# Binder design against an NAD-dependent epimerase/dehydratase domain-containing protein

Target sequence: MKKTLFVFGFGYSARALAAELPGDFTVIGTSREAGPDVIQWPGGDISHALSQATHLLISAGPDGDGDPVLRQVRDEISALAPQLEWVGYLSTTGVYGDHQGGWVDEDTPLMPSTRRGKLRVQAEADWQALAAEAGLPLHIFRLAGIYGPGRGPFSKVRKGTARRIIKKDQVFSRIHVADIAQVLAASITQPNPGGIYNLCDDNAAPPEDVLAYAAELLGLPVPPAIDFETAEMTPMARSFYAESKRVRNDRIKDELGVKLRFPTYQDGLKALLKAEG

Starting minibinder: MKYYFDEDSLRFDNGLYVDFKDKTFTVNGEEMTLSEFLDYLKDQFSDFSDEFGLDDYLSELADLFYDIANSDFEDLYEDVEEFVELIEEFLA

The two are predicted to dock like this:
């Protein structure tokens, strides 16, 4: 029996999922740019490929005009609801807002403090409304900071441009992309419509500790410590420090049976370095 | 950041040049495609977690870029202002 996963935004996490799926899955994805393994979208014709979907992954994020997928193909997705076995929406733990380093779980009220977080809360609500209206088997996955091959602290540490910006009580939750793929694959195998899942590892940590460990692994000097209050930073860099929270991941373990491959950033960074040679 | 918008291009005072007709970016004298420019921006933040939706900002930047590049410029000043605001998030 053939299964088709259609992906809006065939990027980093979605490609990791595609590599984990059983051989009976056909994966078709979109990208804004034309390419040999994607359908260009917006702009290209996705009608035929989308009509074949049994599984749908939304990896495209919202913008100031809302969710780009719902804006353009809401009615088509609604019409597909009877054949869809699984719909996944990739969201962010930014929807919780700042908790001053405190703990959040999937039942925590959504109180975003950033534009990105506010847009994601609205996008989650819009997808949930469509799911209620059309009967979509929607699952929401709130990803913590993503790292993995090609995404992590090693580049700046090797270049000598990394800085350990110290802000009191600042922590980040993070997740290795392979564990994102594991969780999504587990959910596809064990659908739970209406499910909401935090995706993070077991060890929320200060960003300066992650950088220091990366330098230790590379045998390079630990990056200089700079006080947050005096650091020169672009608005984007400063925005990473707008929120501090520790994200619980019990639900993926209890409901999906996930055992993280990289439960800590130390495990994940060691594996990244080994894979690079 | 100060910028100058000509019908087909943006020039920033930090040296960034965006050519909407040829669909190129010039950074420090080096010409890039949109994909290469997005990678360049992402690399500036490679030591940060992606929790705050860096990819969402890059996706929005790409959308605005294509909207500006593929449209009649007469109605585009709001899109250009929004594009500049996003550039400033990364480079200001």
């Amino acid at each position: 029996m053939k299964k088709t996963l259609f992906v809006f935004g065939f990027g980093y996490s979605a490609r990791a999922l595609a590599a984990e799926l059983p051989g009976d899955f056909t994966v078709i994805g979109t990208s804004r740019e034309a390419g040999p393994d994607v359908i260009q979208w917006p702009g290209g014709d996705i009608s035929h490929a989308l009509s074949q979907a049994t599984h749908l992954l939304i990896s495209a994020g919202p913008d100031g005009d809302g969710d780009p997928v719902l804006r353009q193909v809401r009615d088509e997705i609604s019409a597909l609801a009877p054949q869809l076995e699984w719909v996944g929406y990739l969201s962010t733990t930014g929807v919780y807002g700042d908790h001053q380093g405190g703990w959040v779980d999937e039942d925590t009220p959504l109180m975003p403090s950033t534009r990105r977080g506010k847009l994601r809360v609205q996008a989650e609500a819009d997808w949930q409304a469509l799911a209620a209206e059309a009967g979509l088997p929607l699952h929401i996955f709130r990803l913590a900071g993503i790292y993995g091959p090609g995404r992590g602290p090693f580049s700046k540490v090797r270049k000598g441009t990394a800085r350990r910006i110290i802000k009191k009580d600042q922590v980040f939750s993070r997740i290795h992309v392979a564990d994102i793929a594991q969780v999504l694959a587990a959910s596809i195998t064990q659908p739970n419509p209406g499910g909401i899942y935090n995706l993070c590892d077991d060890n929320a940590a200060p960003p300066e500790d992650v950088l220091a460990y990366a330098a230790e692994l590379l045998g390079l000097p630990v990056p200089p410590a700079i006080d947050f209050e005096t650091a020169e930073m672009t608005p984007m860099a400063r925005s990473f420090y707008a929120e501090s929270k520790r994200v619980r991941n019990d639900r993926i373990k209890d409901e999906l049976g996930v055992k993280l491959r990289f439960p800590t950033y130390q495990d994940g960074l060691k594996a990244l370095l080994k894979a690079e040679g | 950041m100060k910028y100058y918008f000509d019908e087909d291009s943006l020039r920033f005072d930090n040296g960034l040049y965006v050519d909407f007709k040829d669909k190129t970016f010039t950074v420090n004298g080096e010409e890039m495609t949109l994909s290469e420019f997005l990678d360049y921006l992402k690399d500036q933040f490679s030591d940060f977690s992606d929790e705050f939706g860096l990819d969402d900002y890059l996706s929005e930047l790409a959308d605005l870029f294509y909207d500006i590049a593929n449209s009649d410029f007469e109605d585009l000043y709001e899109d250009v202002e929004e594009f500049v605001e996003l550039i400033e998030e990364f480079l200001a």

All structures were computed, and every binding outcome is a prediction from a modelled interface rather than a measurement.

## Step 1: S49Y, F52E, E88Y

In the binder's loop, Ser49 hydrogen-bonded to target Arg174 and Phe52 lay against target Arg116, Phe240 and Glu243; Glu88 in helix 3 grazed target Pro235. Predicted binding was unchanged, and the starting design remained the incumbent. Tyr49 met target Tyr147 and Pro153, while Glu52 bonded to target Thr93, Gly94 and Lys245, apparently an even trade.

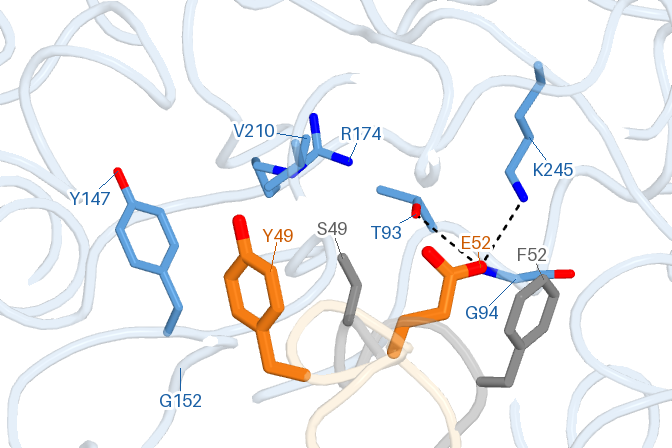
F52E and S49Y with target Thr93, Gly94, Tyr147 and Lys245; old side chains are gray, new ones orange and target residues blue. The close-ups each come from a single predicted structure, whose polar contacts are dashed; the discussion ignores those that don't recur across predictions.

## Step 2: S49G, D50F, Y57F

Beside Ser49, binder Asp50 formed a salt bridge with target Arg151; Tyr57 in helix 2 touched target Arg116 and Met236. For predicted binding, these changes were neutral and were not kept. Gly49 and Phe50 made little contact and Phe57 retained only Met236, suggesting that the lost interactions were dispensable or offset.

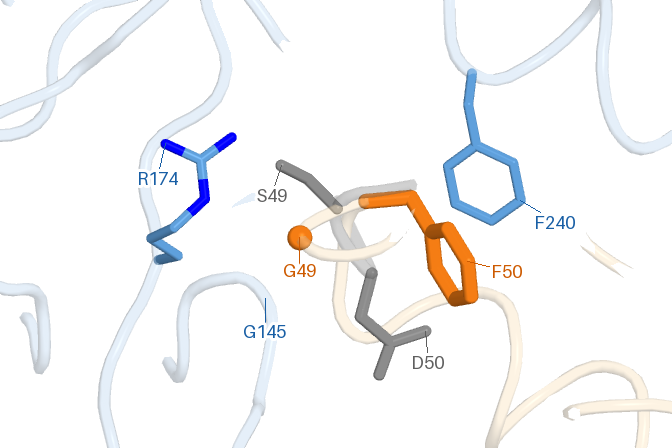
D50F and S49G with target Gly145, Arg174 and Phe240, the old binder overlaid on the new pose.

## Step 3: K42R, Y66F

Binder Lys42 in helix 1 sat near the like-charged target Arg151, and Tyr66 in helix 2 brushed target Arg32 and Glu33. The changes made the binder stickier in the model, giving a new incumbent. Arg42 rested against Arg151, as flat guanidinium groups can despite their charge, and Phe66 settled against Arg32 and Glu33. Either could explain the gain.

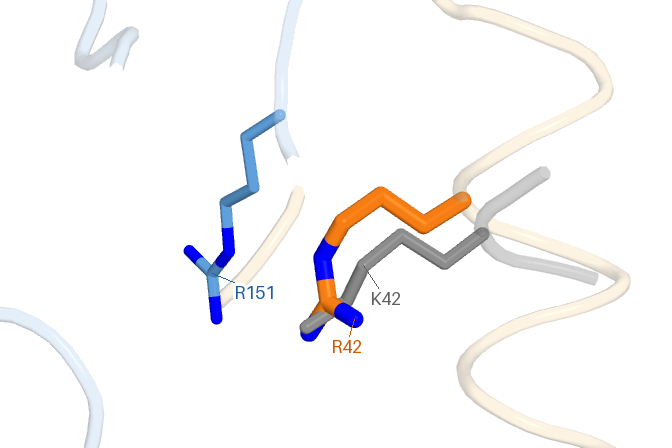
K42R with target Arg151.

## Step 4: S49A, E51Q, S59P

Binder Ser49 and Glu51 now hydrogen-bonded to the backbone of target Ser173, Glu51 also paired with target Lys245, and Ser59 in helix 2 bonded to target Arg32. Predicted binding weakened, so the incumbent stayed. All these bonds disappeared, and proline, lacking a backbone NH, may also have strained the helix.

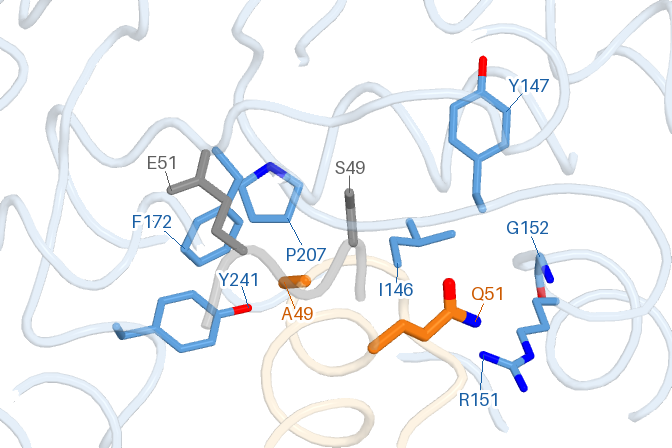
E51Q and S49A with target Ile146, Arg151 and Phe172, the old binder overlaid on the new pose.

## Step 5: D47G, A62E

Binder loop residue Asp47 formed a salt bridge with target Lys156, and Ala62 in helix 2 touched target Arg32. As far as predicted binding went, the pair was neutral and was dropped. Both contacts vanished, but a new bridge from binder Asp67 to Arg32 may have compensated.

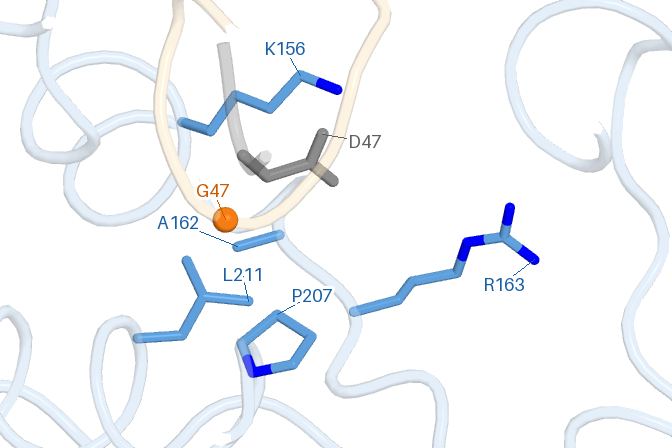
D47G with target Lys156, Pro207 and Leu211.

## Step 6: F52W, D56E

Binder Phe52 nestled among target Gly94, Arg116, Phe240 and Glu243, while Asp56 in helix 2 paired with target Arg120. The modelled binder became less sticky, and the changes were discarded. Glu56 kept its salt bridge, but Trp52 only grazed target Thr92. The indole may have been too bulky, although it was not tested alone.

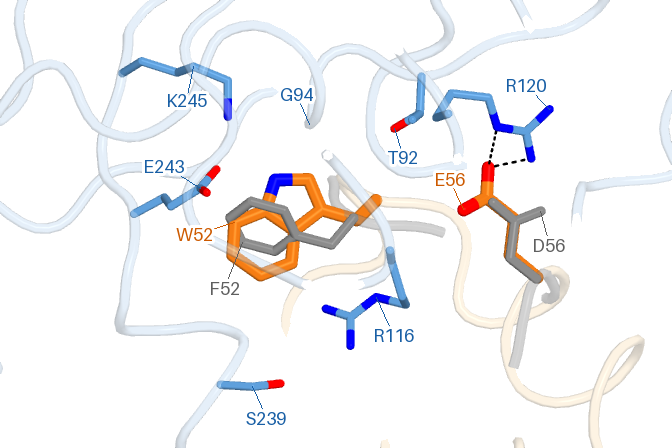
F52W and D56E with target Thr92, Arg116 and Arg120.

## Step 7: S35K, F52D

Binder Ser35 in helix 1 hydrogen-bonded to target Glu33, and Phe52 lay between target Arg116 and Phe240. Predicted binding matched the incumbent, which was retained. Lys35 made no lasting contact, while Asp52 bonded to target Thr92 and the Gly94 backbone, suggesting that polar bonds could replace aromatic packing.

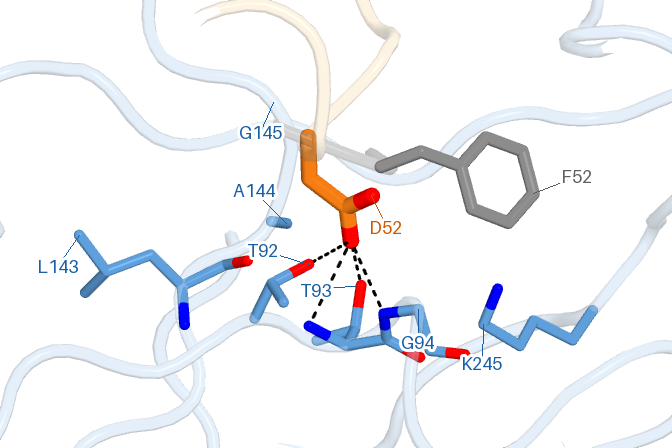
F52D with target Thr92, Gly94 and Lys245.

## Step 8: R42G, A92F

Binder Arg42 leaned on target Arg151, and the C-terminal Ala92 skimmed target Thr234 and Pro235. For predicted binding, the pair was detrimental and was rejected. Phe92 remained peripheral and Gly42 lost Arg151. That loss, or glycine's poor helix propensity, was the likelier cause.

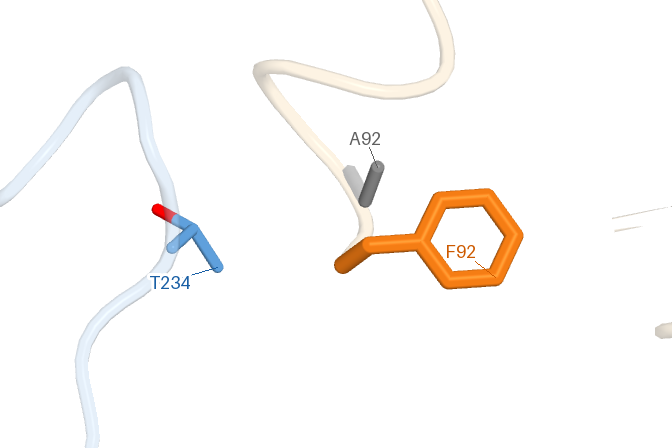
A92F with target Thr234.

## Step 9: Y57V, E89V

Binder Tyr57 touched target Arg116 and Met236, and Glu89 in helix 3 shared a backbone hydrogen bond with Met236. The changes left the binder no stickier in the model and were not adopted. Val57 kept both neighbours and Val89 kept the bond, so neither contact seemed to need the original side chain.

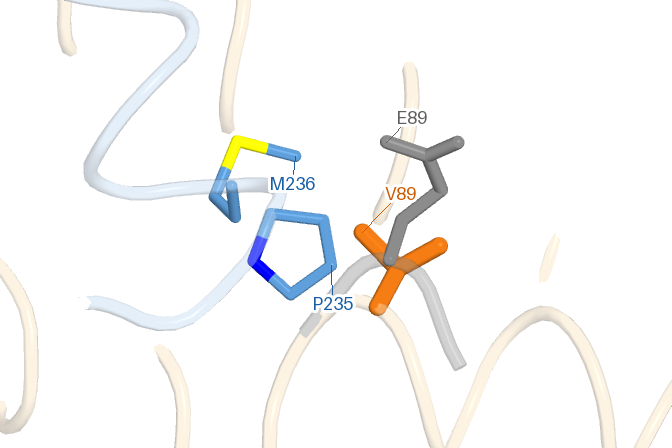
E89V with target Pro235 and Met236.

## Step 10: E51Q, F90L

Binder Glu51 bonded to target Thr92, Ser173 and Lys245; Phe90 in helix 3 rested on target Met236. Predicted binding was unchanged, as was the incumbent. Leu90 preserved the hydrophobic contact, whereas Gln51 lost those bonds. E51Q alone therefore probably did not explain step 4.

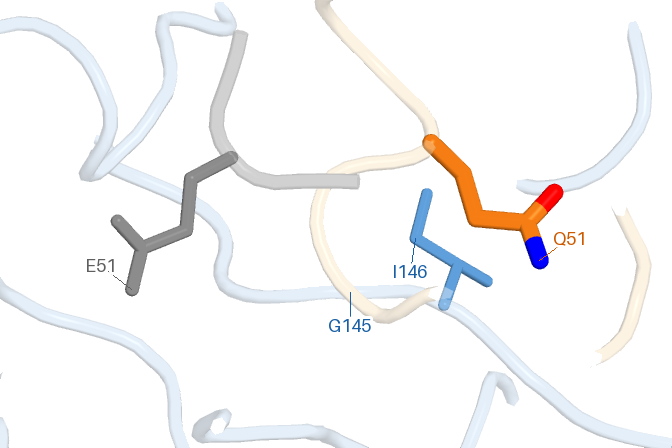
E51Q with target Gly145 and Ile146, the old binder overlaid on the new pose.

## Step 11: E51Y, S59Y

These changes replaced binder Glu51, the partner of target Lys245, and Ser59, the partner of target Arg32. Their predicted effect on binding was neutral, and neither was kept. Tyr51 found target Phe172 and Phe240, aromatic packing that may have offset the lost polar bonds; Tyr59 left Arg32.

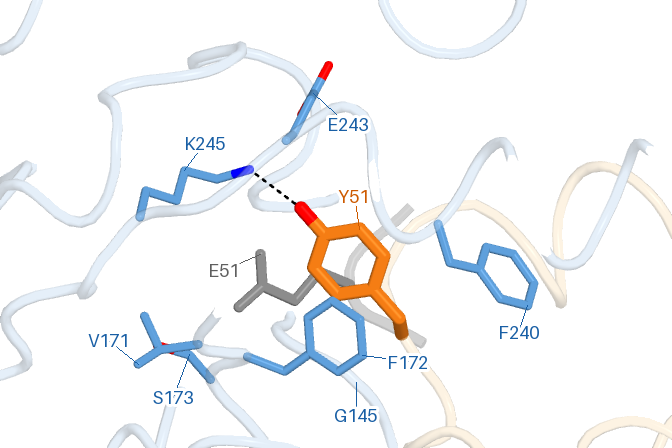
E51Y with target Phe172, Phe240 and Lys245.

## Step 12: S35P, E60M

Binder Ser35 bonded to target Glu33, and Glu60 in helix 2 paired with target Arg115. The modelled binder was neither more nor less sticky, and the incumbent stood. Pro35 still touched Glu33 and Met60 lay against target Asp63, suggesting that neither polar bond was essential.

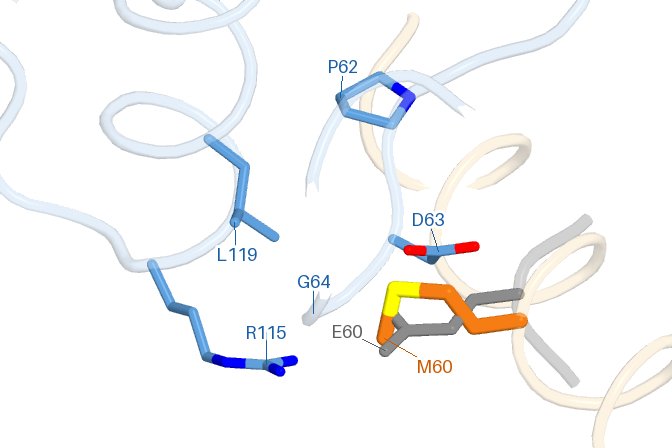
E60M with target Asp63 and Arg115.

## Step 13: F45L, F52H

Binder Phe45 in helix 1 covered target Met236, Ala237 and Phe240, and Phe52 also adjoined Phe240. Predicted binding was level with the incumbent, so both changes were dropped. Leu45 kept Met236 and Ala237, but His52 had no stable partner. The contacts did not explain this tolerance.

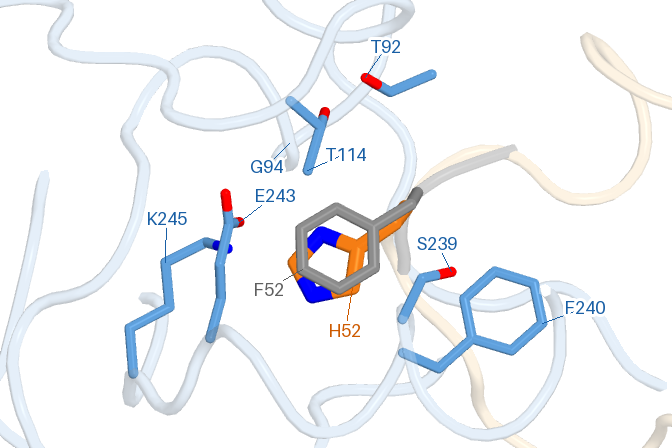
F52H with target Gly94, Phe240 and Glu243.

## Step 14: S46F, S59T, E60Y

Binder loop residue Ser46 lightly touched target Gly152, Pro153 and Lys156; Ser59 and Glu60 engaged target Arg32 and Arg115, respectively. For predicted binding, the set was detrimental and was not retained. Phe46 spread across target Tyr147 and Arg151 to Pro153, Thr59 kept only a backbone bond, and Tyr60 lost the salt bridge. Neighbouring loop contacts also disappeared, so Phe46 may have displaced the loop.

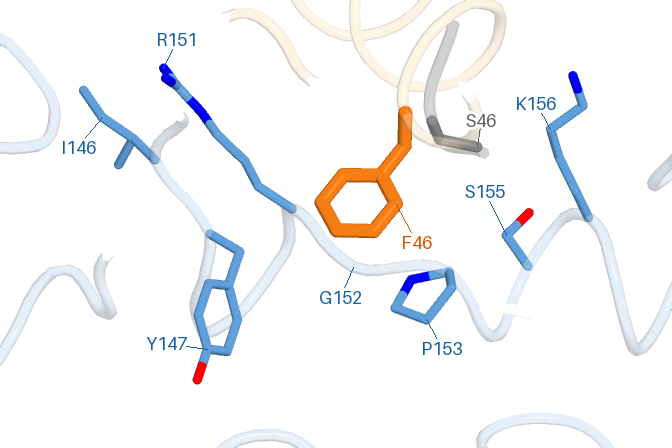
S46F with target Tyr147, Arg151, Gly152 and Pro153.

## Step 15: E51H, F52E, E89Q

Binder Glu51 held target Lys245, Phe52 lay against target Arg116 and Phe240, and Glu89 bonded to the target Met236 backbone. The changes made the binder far stickier in the model and were kept. His51 nestled against target Phe172 and Phe240 and hydrogen-bonded to the latter's backbone. Glu52 took over Lys245 and bonded to target Thr93 and Gly94, despite the nearby target Glu243. Gln89 kept its bond and added packing against Met236.

The loop residues had in effect swapped ring and acid roles. Steps 1 and 11, with Glu52 or a ring at 51 separately, had been neutral, so the gain may have required the combination; no change was isolated.

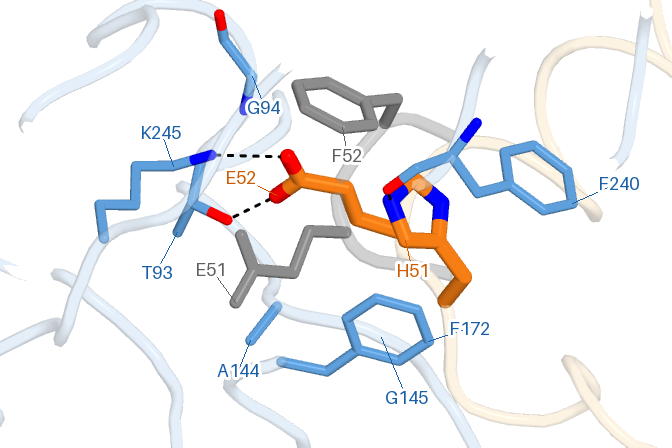
F52E and E51H with target Thr93, Gly94, Phe172, Phe240 and Lys245.

## What the predictions favor

The best design carried K42R, E51H, F52E, Y66F and E89Q, and its predicted binding far exceeded that of the start.

Final sequence: MKYYFDEDSLRFDNGLYVDFKDKTFTVNGEEMTLSEFLDYLRDQFSDFSDHEGLDDYLSELADLFFDIANSDFEDLYEDVEEFVELIEQFLA

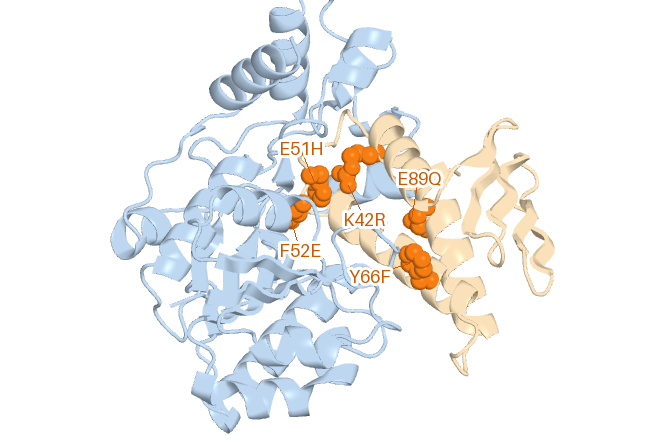
The final complex, with the target pale blue, the binder pale orange and changed side chains as orange spheres.

The predictions favor hydrophobic side chains at binder positions 45, 48, 54, 57 and 90 over the target surface around Met236, Ala237 and Phe240, with smaller ones tolerated at 45, 57 and 90. In the loop, they favor His51 against target Phe172 and Phe240 together with Glu52 reaching target Thr93, Gly94 and Lys245.

Around this core, the preferred design placed acids at binder positions 43, 47, 50, 55, 56, 60, 63 and 67 opposite target lysines and arginines, though the bridges at 47, 50 and 60 could be lost without net predicted cost. It also carried Arg42 against target Arg151, Phe66 against target Arg32 and Gln89 beside target Met236.

The likeliest things to avoid are glycine at binder position 42, proline at 59 and bulky rings such as Phe46 or Trp52, although each was tested only alongside other changes.